# Designing a minibinder against a DUF1033 protein

The site posed a mixed chemical problem. It was crowded with aspartates and glutamates, which are costly to strip of water unless given polar partners, yet it also displayed aromatic rings and cysteines. The target was a DUF1033 domain-containing protein from Bacillales, and the starting design was a 92-residue minibinder that faced it with its second and third helices. All structures and binding effects described here came from computation rather than measurement.

Target sequence: MYTIIYMKADYEPWWKFEGWEAFIQTNETFETEEQFESALQTKLQHFRLTYDNEETKEGGFWAFWSEDESVFCEACDDDVQIYHGIIALKSEK

Starting binder: QSVEEKLREIQETAKNRKEVFYGLLKVLAKEAKKLFKEYGFSEEQRKYLKYERRRLFREEIGEYEEGDSVEDVYYKVMDEFKEAIKEYKKEN

The two are predicted to dock like this:
């Protein structure tokens, strides 16, 4: 089983801090590698057209952001950057 | 409460990287606000410098591992941020 997660949080998706699942916006599953790879490339292409900033990490993590998109963080008493995170997972199941 | 006391509290009480992450963000933000007030930066100038501070923080905290010095991360980020302010003022 193959999975693509889109999450929106005030940290990059590779942190996966406790409670990160609450920030999931979409969770898409695919039966075949071909369906998964096609969907992943389409989503990444769309995000690259939408956001000027991108960072990647090994293990299927992408972070996209716009400098002007921030949110007030009460725990920080300040504004923090919003990240649009993509996680690509290949399950052995 | 002094910066050093706040950093020691984070070091001693944080259970995981998440608590260190947000604890440092709060201390950095508070100290940055003092600098912004001292220099009298406009809202637009503060917006630019806040983004630079966040970038510097992400570079340093990305290498943080359990047991590492919280204080070392703070001062490295803050020293680089103060340098960024100096360079910014030269141009503006």
């Amino acid at each position: 089983m193959y999975t693509i997660i889109y999450m929106k949080a005030d940290y990059e998706p590779w942190w996966k801090f406790e409670g990160w699942e609450a920030f999931i916006q979409t969770n898409e599953t695919f039966e075949t590698e071909e369906q998964f790879e096609s969907a992943l490339q389409t989503k990444l292409q769309h995000f690259r057209l939408t956001y000027d900033n991108e960072e990647t990490k090994e293990g299927g993590f992408w972070a996209f952001w716009s400098e002007d998109e921030s949110v007030f963080c009460e725990a920080c008493d300040d504004d923090v950057q919003i990240y649009h995170g993509i996680i690509a997972l290949k399950s052995e199941k | 409460q002094s910066v050093e006391e706040k950093l020691r509290e984070i070091q001693e009480t944080a259970k995981n990287r998440k608590e260190v992450f947000y604890g440092l963000l709060k201390v950095l933000a508070k100290e940055a606000k003092k600098l912004f007030k001292e220099y009298g930066f406009s809202e637009e100038q503060r917006k630019y410098l806040k983004y630079e501070r966040r970038r510097l923080f992400r570079e340093e905290i990305g290498e943080y591992e359990e047991g590492d010095s919280v204080e070392d991360v703070y001062y490295k980020v803050m020293d680089e941020f103060k340098e960024a302010i100096k360079e910014y003022k030269k141009e503006n």

Each round made replacements in the template, meaning the best binder up to that point. Replaced positions always belong to the binder.

Round 1. Replacing K with F at position 18 and L with F at position 25 gave a design predicted to bind far worse. Both sat in helix 2. F18 still touched target F17 but lost the lysine's hydrogen bond to the target's E18 backbone. F25 reached target V80 as well as C76, while binder Y22 left target C73 and binder R54 released the target's D79 backbone. The added bulk may have displaced these neighbours, though neither replacement was tested alone. The starting design remained the template.

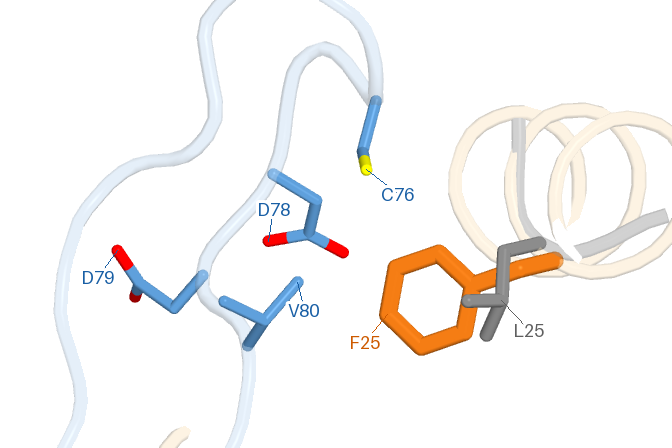
L to F at position 25 near target C76, D78, D79 and V80, with the old side chain gray, the new one orange and target residues blue. The close-ups each come from a single predicted structure, whose polar contacts are dashed; the discussion ignores those that don't recur across predictions.

Round 2. With Y to W at position 22, in helix 2, the binder was predicted to bind far worse. The tyrosine had hydrogen-bonded to target D10 and nestled among D10, F17, C73 and C76. Tryptophan only leaned on D10, without the bond. The larger ring apparently fitted this partly polar niche poorly, and new contacts elsewhere did not compensate.

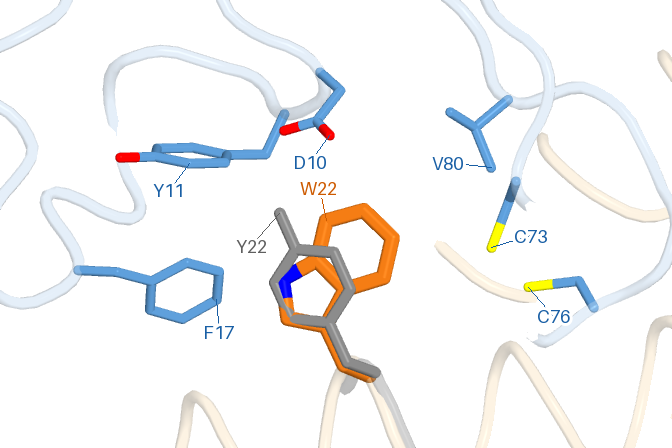
Y to W at position 22 among target D10, Y11, F17, C73, C76 and V80.

Round 3. R to M at position 58, in helix 3, made predicted binding worse. Arginine had formed a salt bridge with target E12 and both touched and hydrogen-bonded to target Y83. Methionine lay against target W15 instead. A nonpolar contact seemed a poor trade for a group that could serve both a carboxylate and a tyrosine.

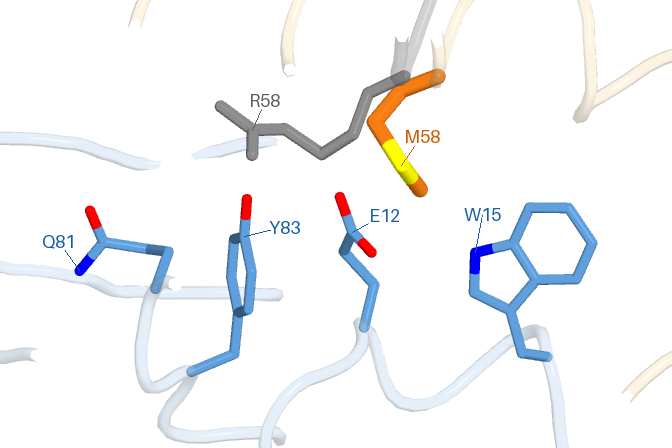
R to M at position 58, with target E12, W15, Q81 and Y83.

Round 4. A design combining K to F at position 26 with G to F at position 62 was predicted to bind worse. In helix 2, F26 kept contact with target C76 and added D77. In helix 3, F62 reached target W14 and K57, where glycine had only grazed W15. Covering charged residues with nonpolar rings may have been costly, but the contacts offered no clear explanation.

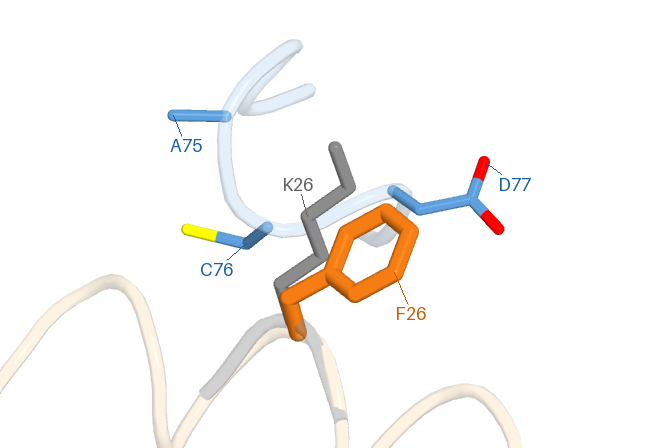
K to F at position 26 beside target A75, C76 and D77.

Round 5. R to D at position 17 and K to A at position 33, both in helix 2, left predicted binding about the same. D17 only skimmed target W15, on which arginine had rested, and A33 gave up a salt bridge and a backbone hydrogen bond with target D77. New salt bridges, from binder K30 to target D77 and binder R58 to target E55, may have offset the losses. The template was unchanged.

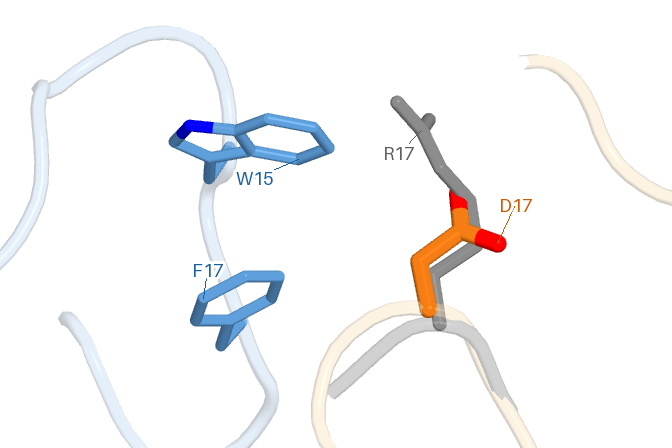
R to D at position 17 near target W15 and F17.

Round 6. After F to I at position 21, in helix 2, the design was predicted to bind far worse. Isoleucine still met target W15 and F17, but binder Y22 lost its packing against target D10 and F17, and binder K18 lost its backbone hydrogen bond. A branched side chain probably could not stand in for a flat ring without unsettling its neighbours.

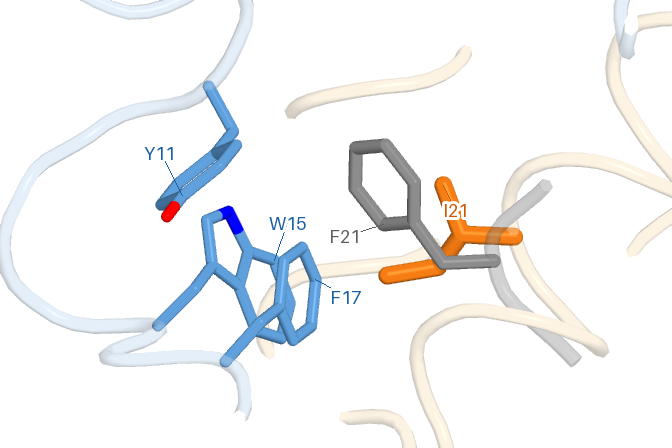
F to I at position 21, with target Y11, W15 and F17.

Round 7. A to K at position 29, in helix 2, sharply worsened predicted binding. Alanine had simply rested against target D78, whereas lysine added a salt bridge to it and a hydrogen bond to the target's D79 backbone. Farther along the helix, however, binder R17, K18 and Y22 lost contacts with target W15, E18 and F17, respectively. Making room for an attractive charge pair may have shifted the whole helix.

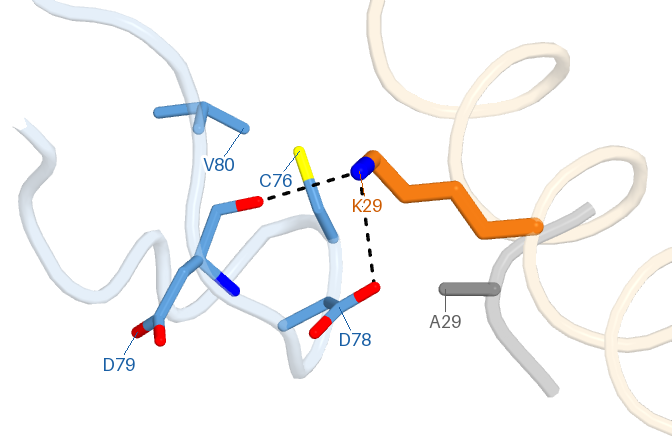
A to K at position 29 near target C76, D78, D79 and V80.

Round 8. Y to K at position 22, paired with A to R at position 29, was predicted to bind far worse. The binder could not be placed reliably on the target, so its new contacts were unknown. The result agreed with rounds 2 and 7, and suggested that positive charge alone was not enough for this acidic site.

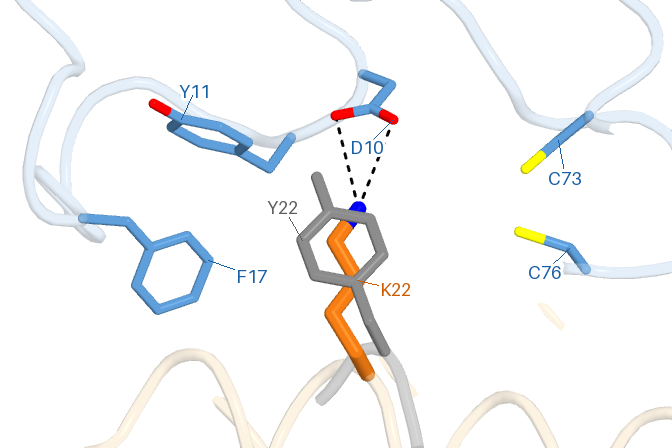
Y to K at position 22, with target D10, Y11, F17, C73 and C76.

Round 9. K to G at position 26 made little difference to predicted binding. Lysine had lain against target C76, which glycine hardly reached. Binder A29 and K30 took up contact with C76 as binder Y22 lost it. The lysine therefore seemed dispensable, but the replacement was not carried forward.

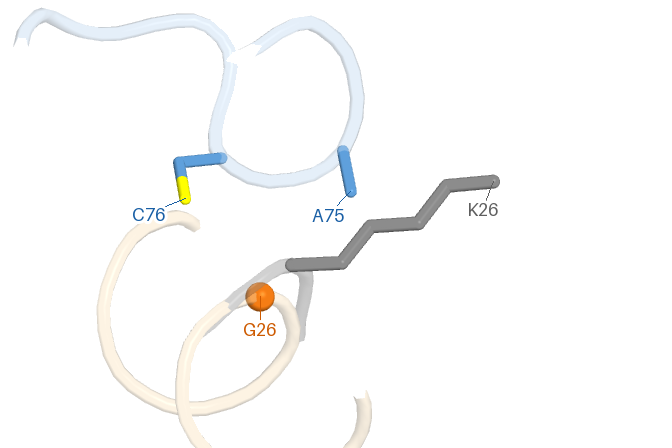
K to G at position 26 beside target A75 and C76.

Round 10. Together, L to Y at position 25 and R to N at position 53 made predicted binding far worse. Y25 kept contact with target C76, reached V80 and hydrogen-bonded to the D79 backbone. In helix 3, the asparagine lost the arginine's salt bridge to target D78 and found no lasting partner. Crowding at 25, the missing charge at 53, or both could have been responsible.

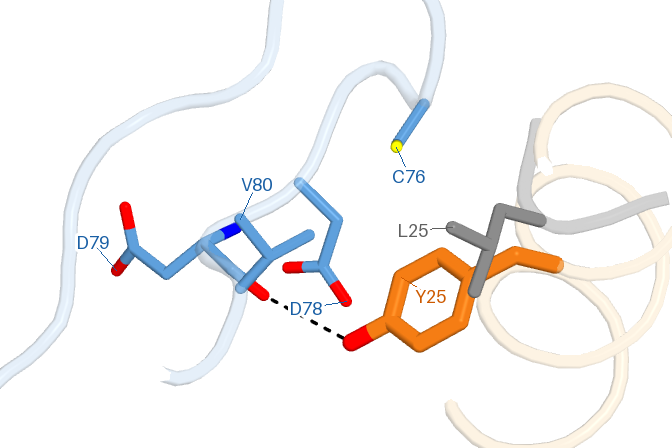
L to Y at position 25 near target C76, D78, D79 and V80.

Round 11. The variant with N to H at position 16 and I to L at position 61 was predicted to bind far worse. H16, in a loop, just brushed target E18, where asparagine had made no stable contact. L61, in helix 3, touched target W15 as isoleucine had. These small differences did not explain the large loss.

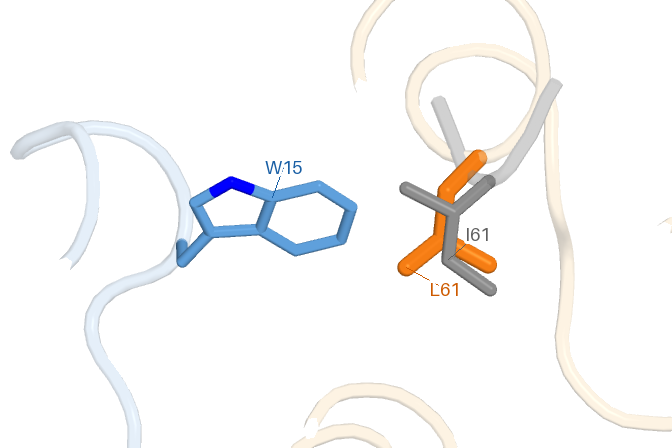
I to L at position 61 beside target W15.

Round 12. F to T at position 21 and Y to F at position 22 produced a design predicted to bind far worse. No dependable bound arrangement emerged. The replacements removed the ring that had met target W15 and F17 and the hydroxyl suited to bonding with target D10, but their separate costs could not be judged.

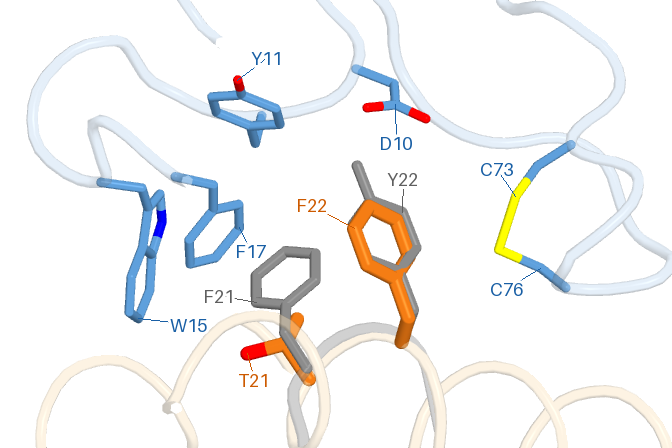
F to T at position 21 and Y to F at position 22, laid onto the template's pose, with target D10, Y11, W15, F17, C73 and C76.

Round 13. When L to W at position 25 accompanied A to E at position 29, predicted binding was far worse. W25 kept contact with target C76, added V80 and hydrogen-bonded to D78, but E29 brought a negative charge close to that same aspartate. Binder K18 and Y22 also lost contacts. Repulsion and excess bulk were both plausible causes.

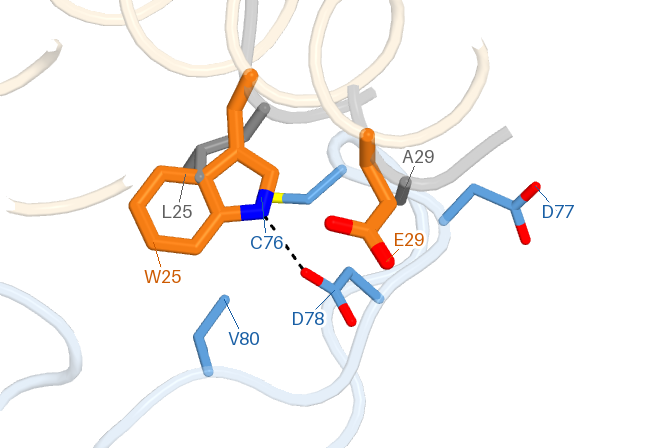
L to W at position 25 and A to E at position 29 near target C76, D77, D78 and V80.

Round 14. With K to H at position 50, in helix 3, the binder was predicted to bind worse. Lysine's salt bridge with target D78 dwindled to a glancing contact, probably because histidine is shorter and mostly uncharged at neutral pH. Binder R54 and K30 formed salt bridges with target D78 and D77, respectively, without making up the difference. The template was still the starting design.

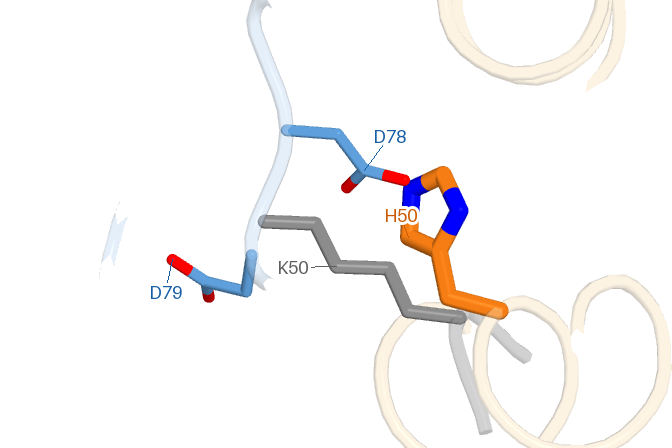
K to H at position 50 beside target D78 and D79.

Round 15. F to Y at position 21 gave a design predicted to bind better. Tyrosine preserved the ring's contacts with target W15 and F17, added Y11 and hydrogen-bonded to E12. Elsewhere, binder Y51 gained a hydrogen bond to target N53. Unlike isoleucine in round 6, tyrosine kept the aromatic shape, and its hydroxyl appeared to suit the carboxylate bordering the patch. This design became the template.

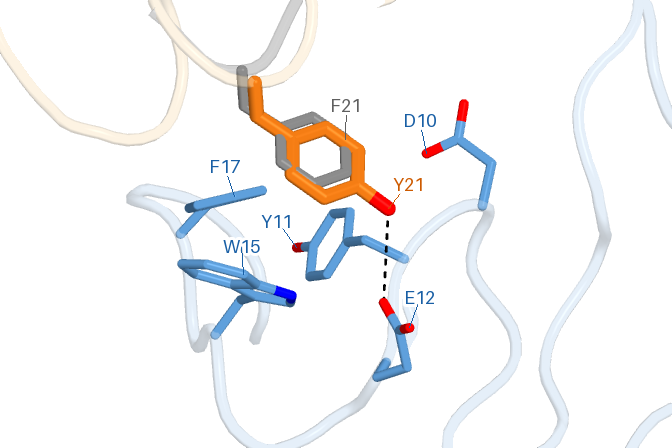
F to Y at position 21 among target D10, Y11, E12, W15 and F17.

Round 16. Y to F at position 21, combined with A to N at position 29, was predicted to bind far worse than the new template. F21 surrendered the contact with target Y11 and the bond to E12, while N29 stayed against target D78 and bonded to the C76 backbone. Undoing round 15 presumably explained part of the loss, and its size suggested that enlarging residue 29 also hurt. The template kept Y21 and A29.

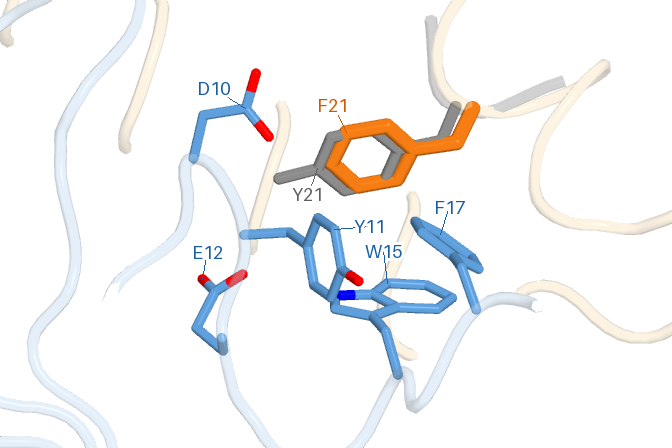
Y to F at position 21, with target D10, Y11, E12, W15 and F17.

Round 17. K to R at position 26 and K to R at position 33 improved predicted binding. R26 extended from target C76 to D77 and hydrogen-bonded to the target backbone at E74 and A75. R33 kept the bond to the target's D77 backbone and added a salt bridge that this template's lysine lacked, although binder K18 lost its backbone bond. Arginine's broad, donor-rich tip likely suited this oxygen-rich stretch. Neither replacement was tested alone, and both joined the template.

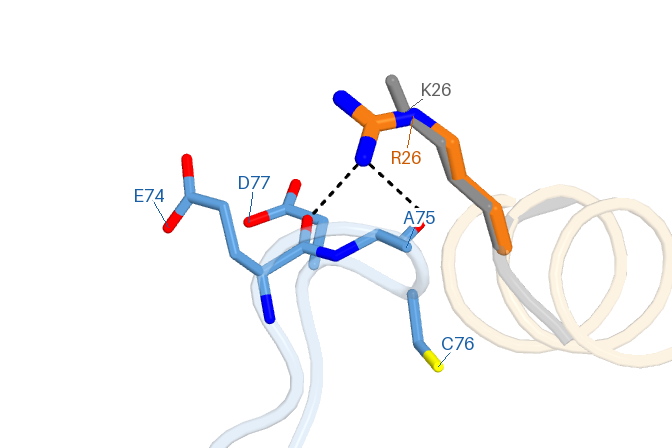
K to R at position 26 near target E74, A75, C76 and D77.

Round 18. With R to E at position 17 and I to V at position 85, the design was predicted to bind better. E17 still lay against target W15 but lacked the arginine's hydrogen bond to its backbone. Position 85, in helix 4, had no persistent target contact before or after. The contacts did not account for the gain or show which replacement supplied it. Both were kept.

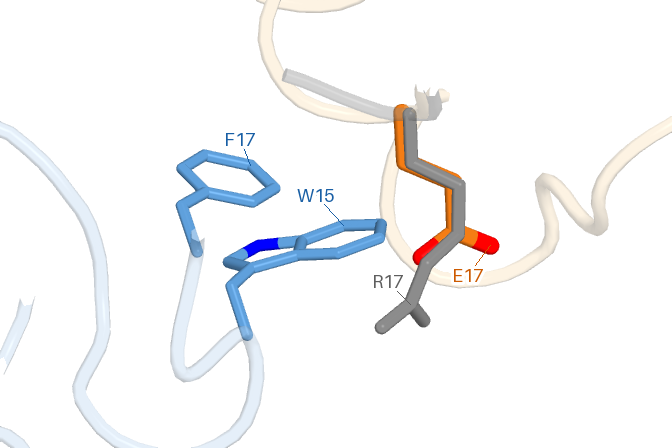
R to E at position 17 beside target W15 and F17.

The design from round 18 was the best overall. It carried R to E at position 17, F to Y at position 21, K to R at positions 26 and 33, and I to V at position 85. It was predicted to bind far better than the starting design, with a confidently modelled interface.

Final binder: QSVEEKLREIQETAKNEKEVYYGLLRVLAKEARKLFKEYGFSEEQRKYLKYERRRLFREEIGEYEEGDSVEDVYYKVMDEFKEAVKEYKKEN

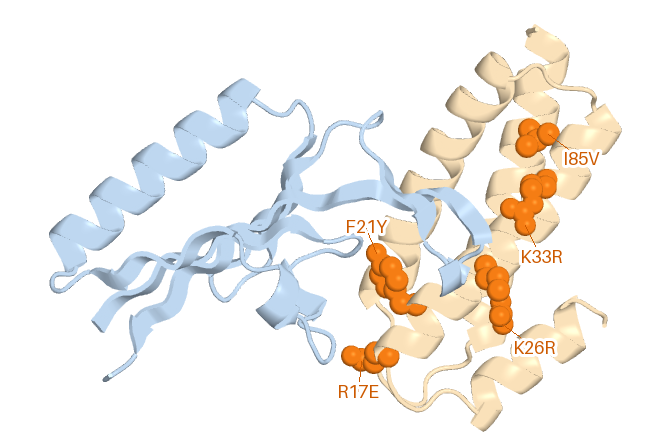
The whole final complex, with the target pale blue, the binder pale orange and the side chains that differ from the start as orange spheres.

For this target, the predictions favored a closely fitted aromatic centre with hydrogen-bonding tips. Binder Y21 lay among target Y11, W15 and F17 while bonding to E12, and binder Y22 covered target C73 and C76 while bonding to D10. Isoleucine at 21 and tryptophan at 22 were each strongly disfavored. Nearby, the predictions favored keeping leucine at 25, alanine at 29 and isoleucine at 61. Every larger residue tried at 25 or 29 belonged to a design predicted to bind far worse, although only lysine at 29 was tested alone, and the evidence at 61 also came from a pair.

Around that centre, the predictions favored long, positively charged side chains in particular places: arginines at 26 and 33 along target C76 and D77, lysine at 50 and probably arginine at 53 facing target D78, and arginine at 58 against target Y83. Positive charge was not needed at 17. They argued against crowding the target's C76 to V80 stretch from positions 25 and 29, and against removing the partners of target D78 or setting an acid beside it, even when the replacement made new contacts of its own.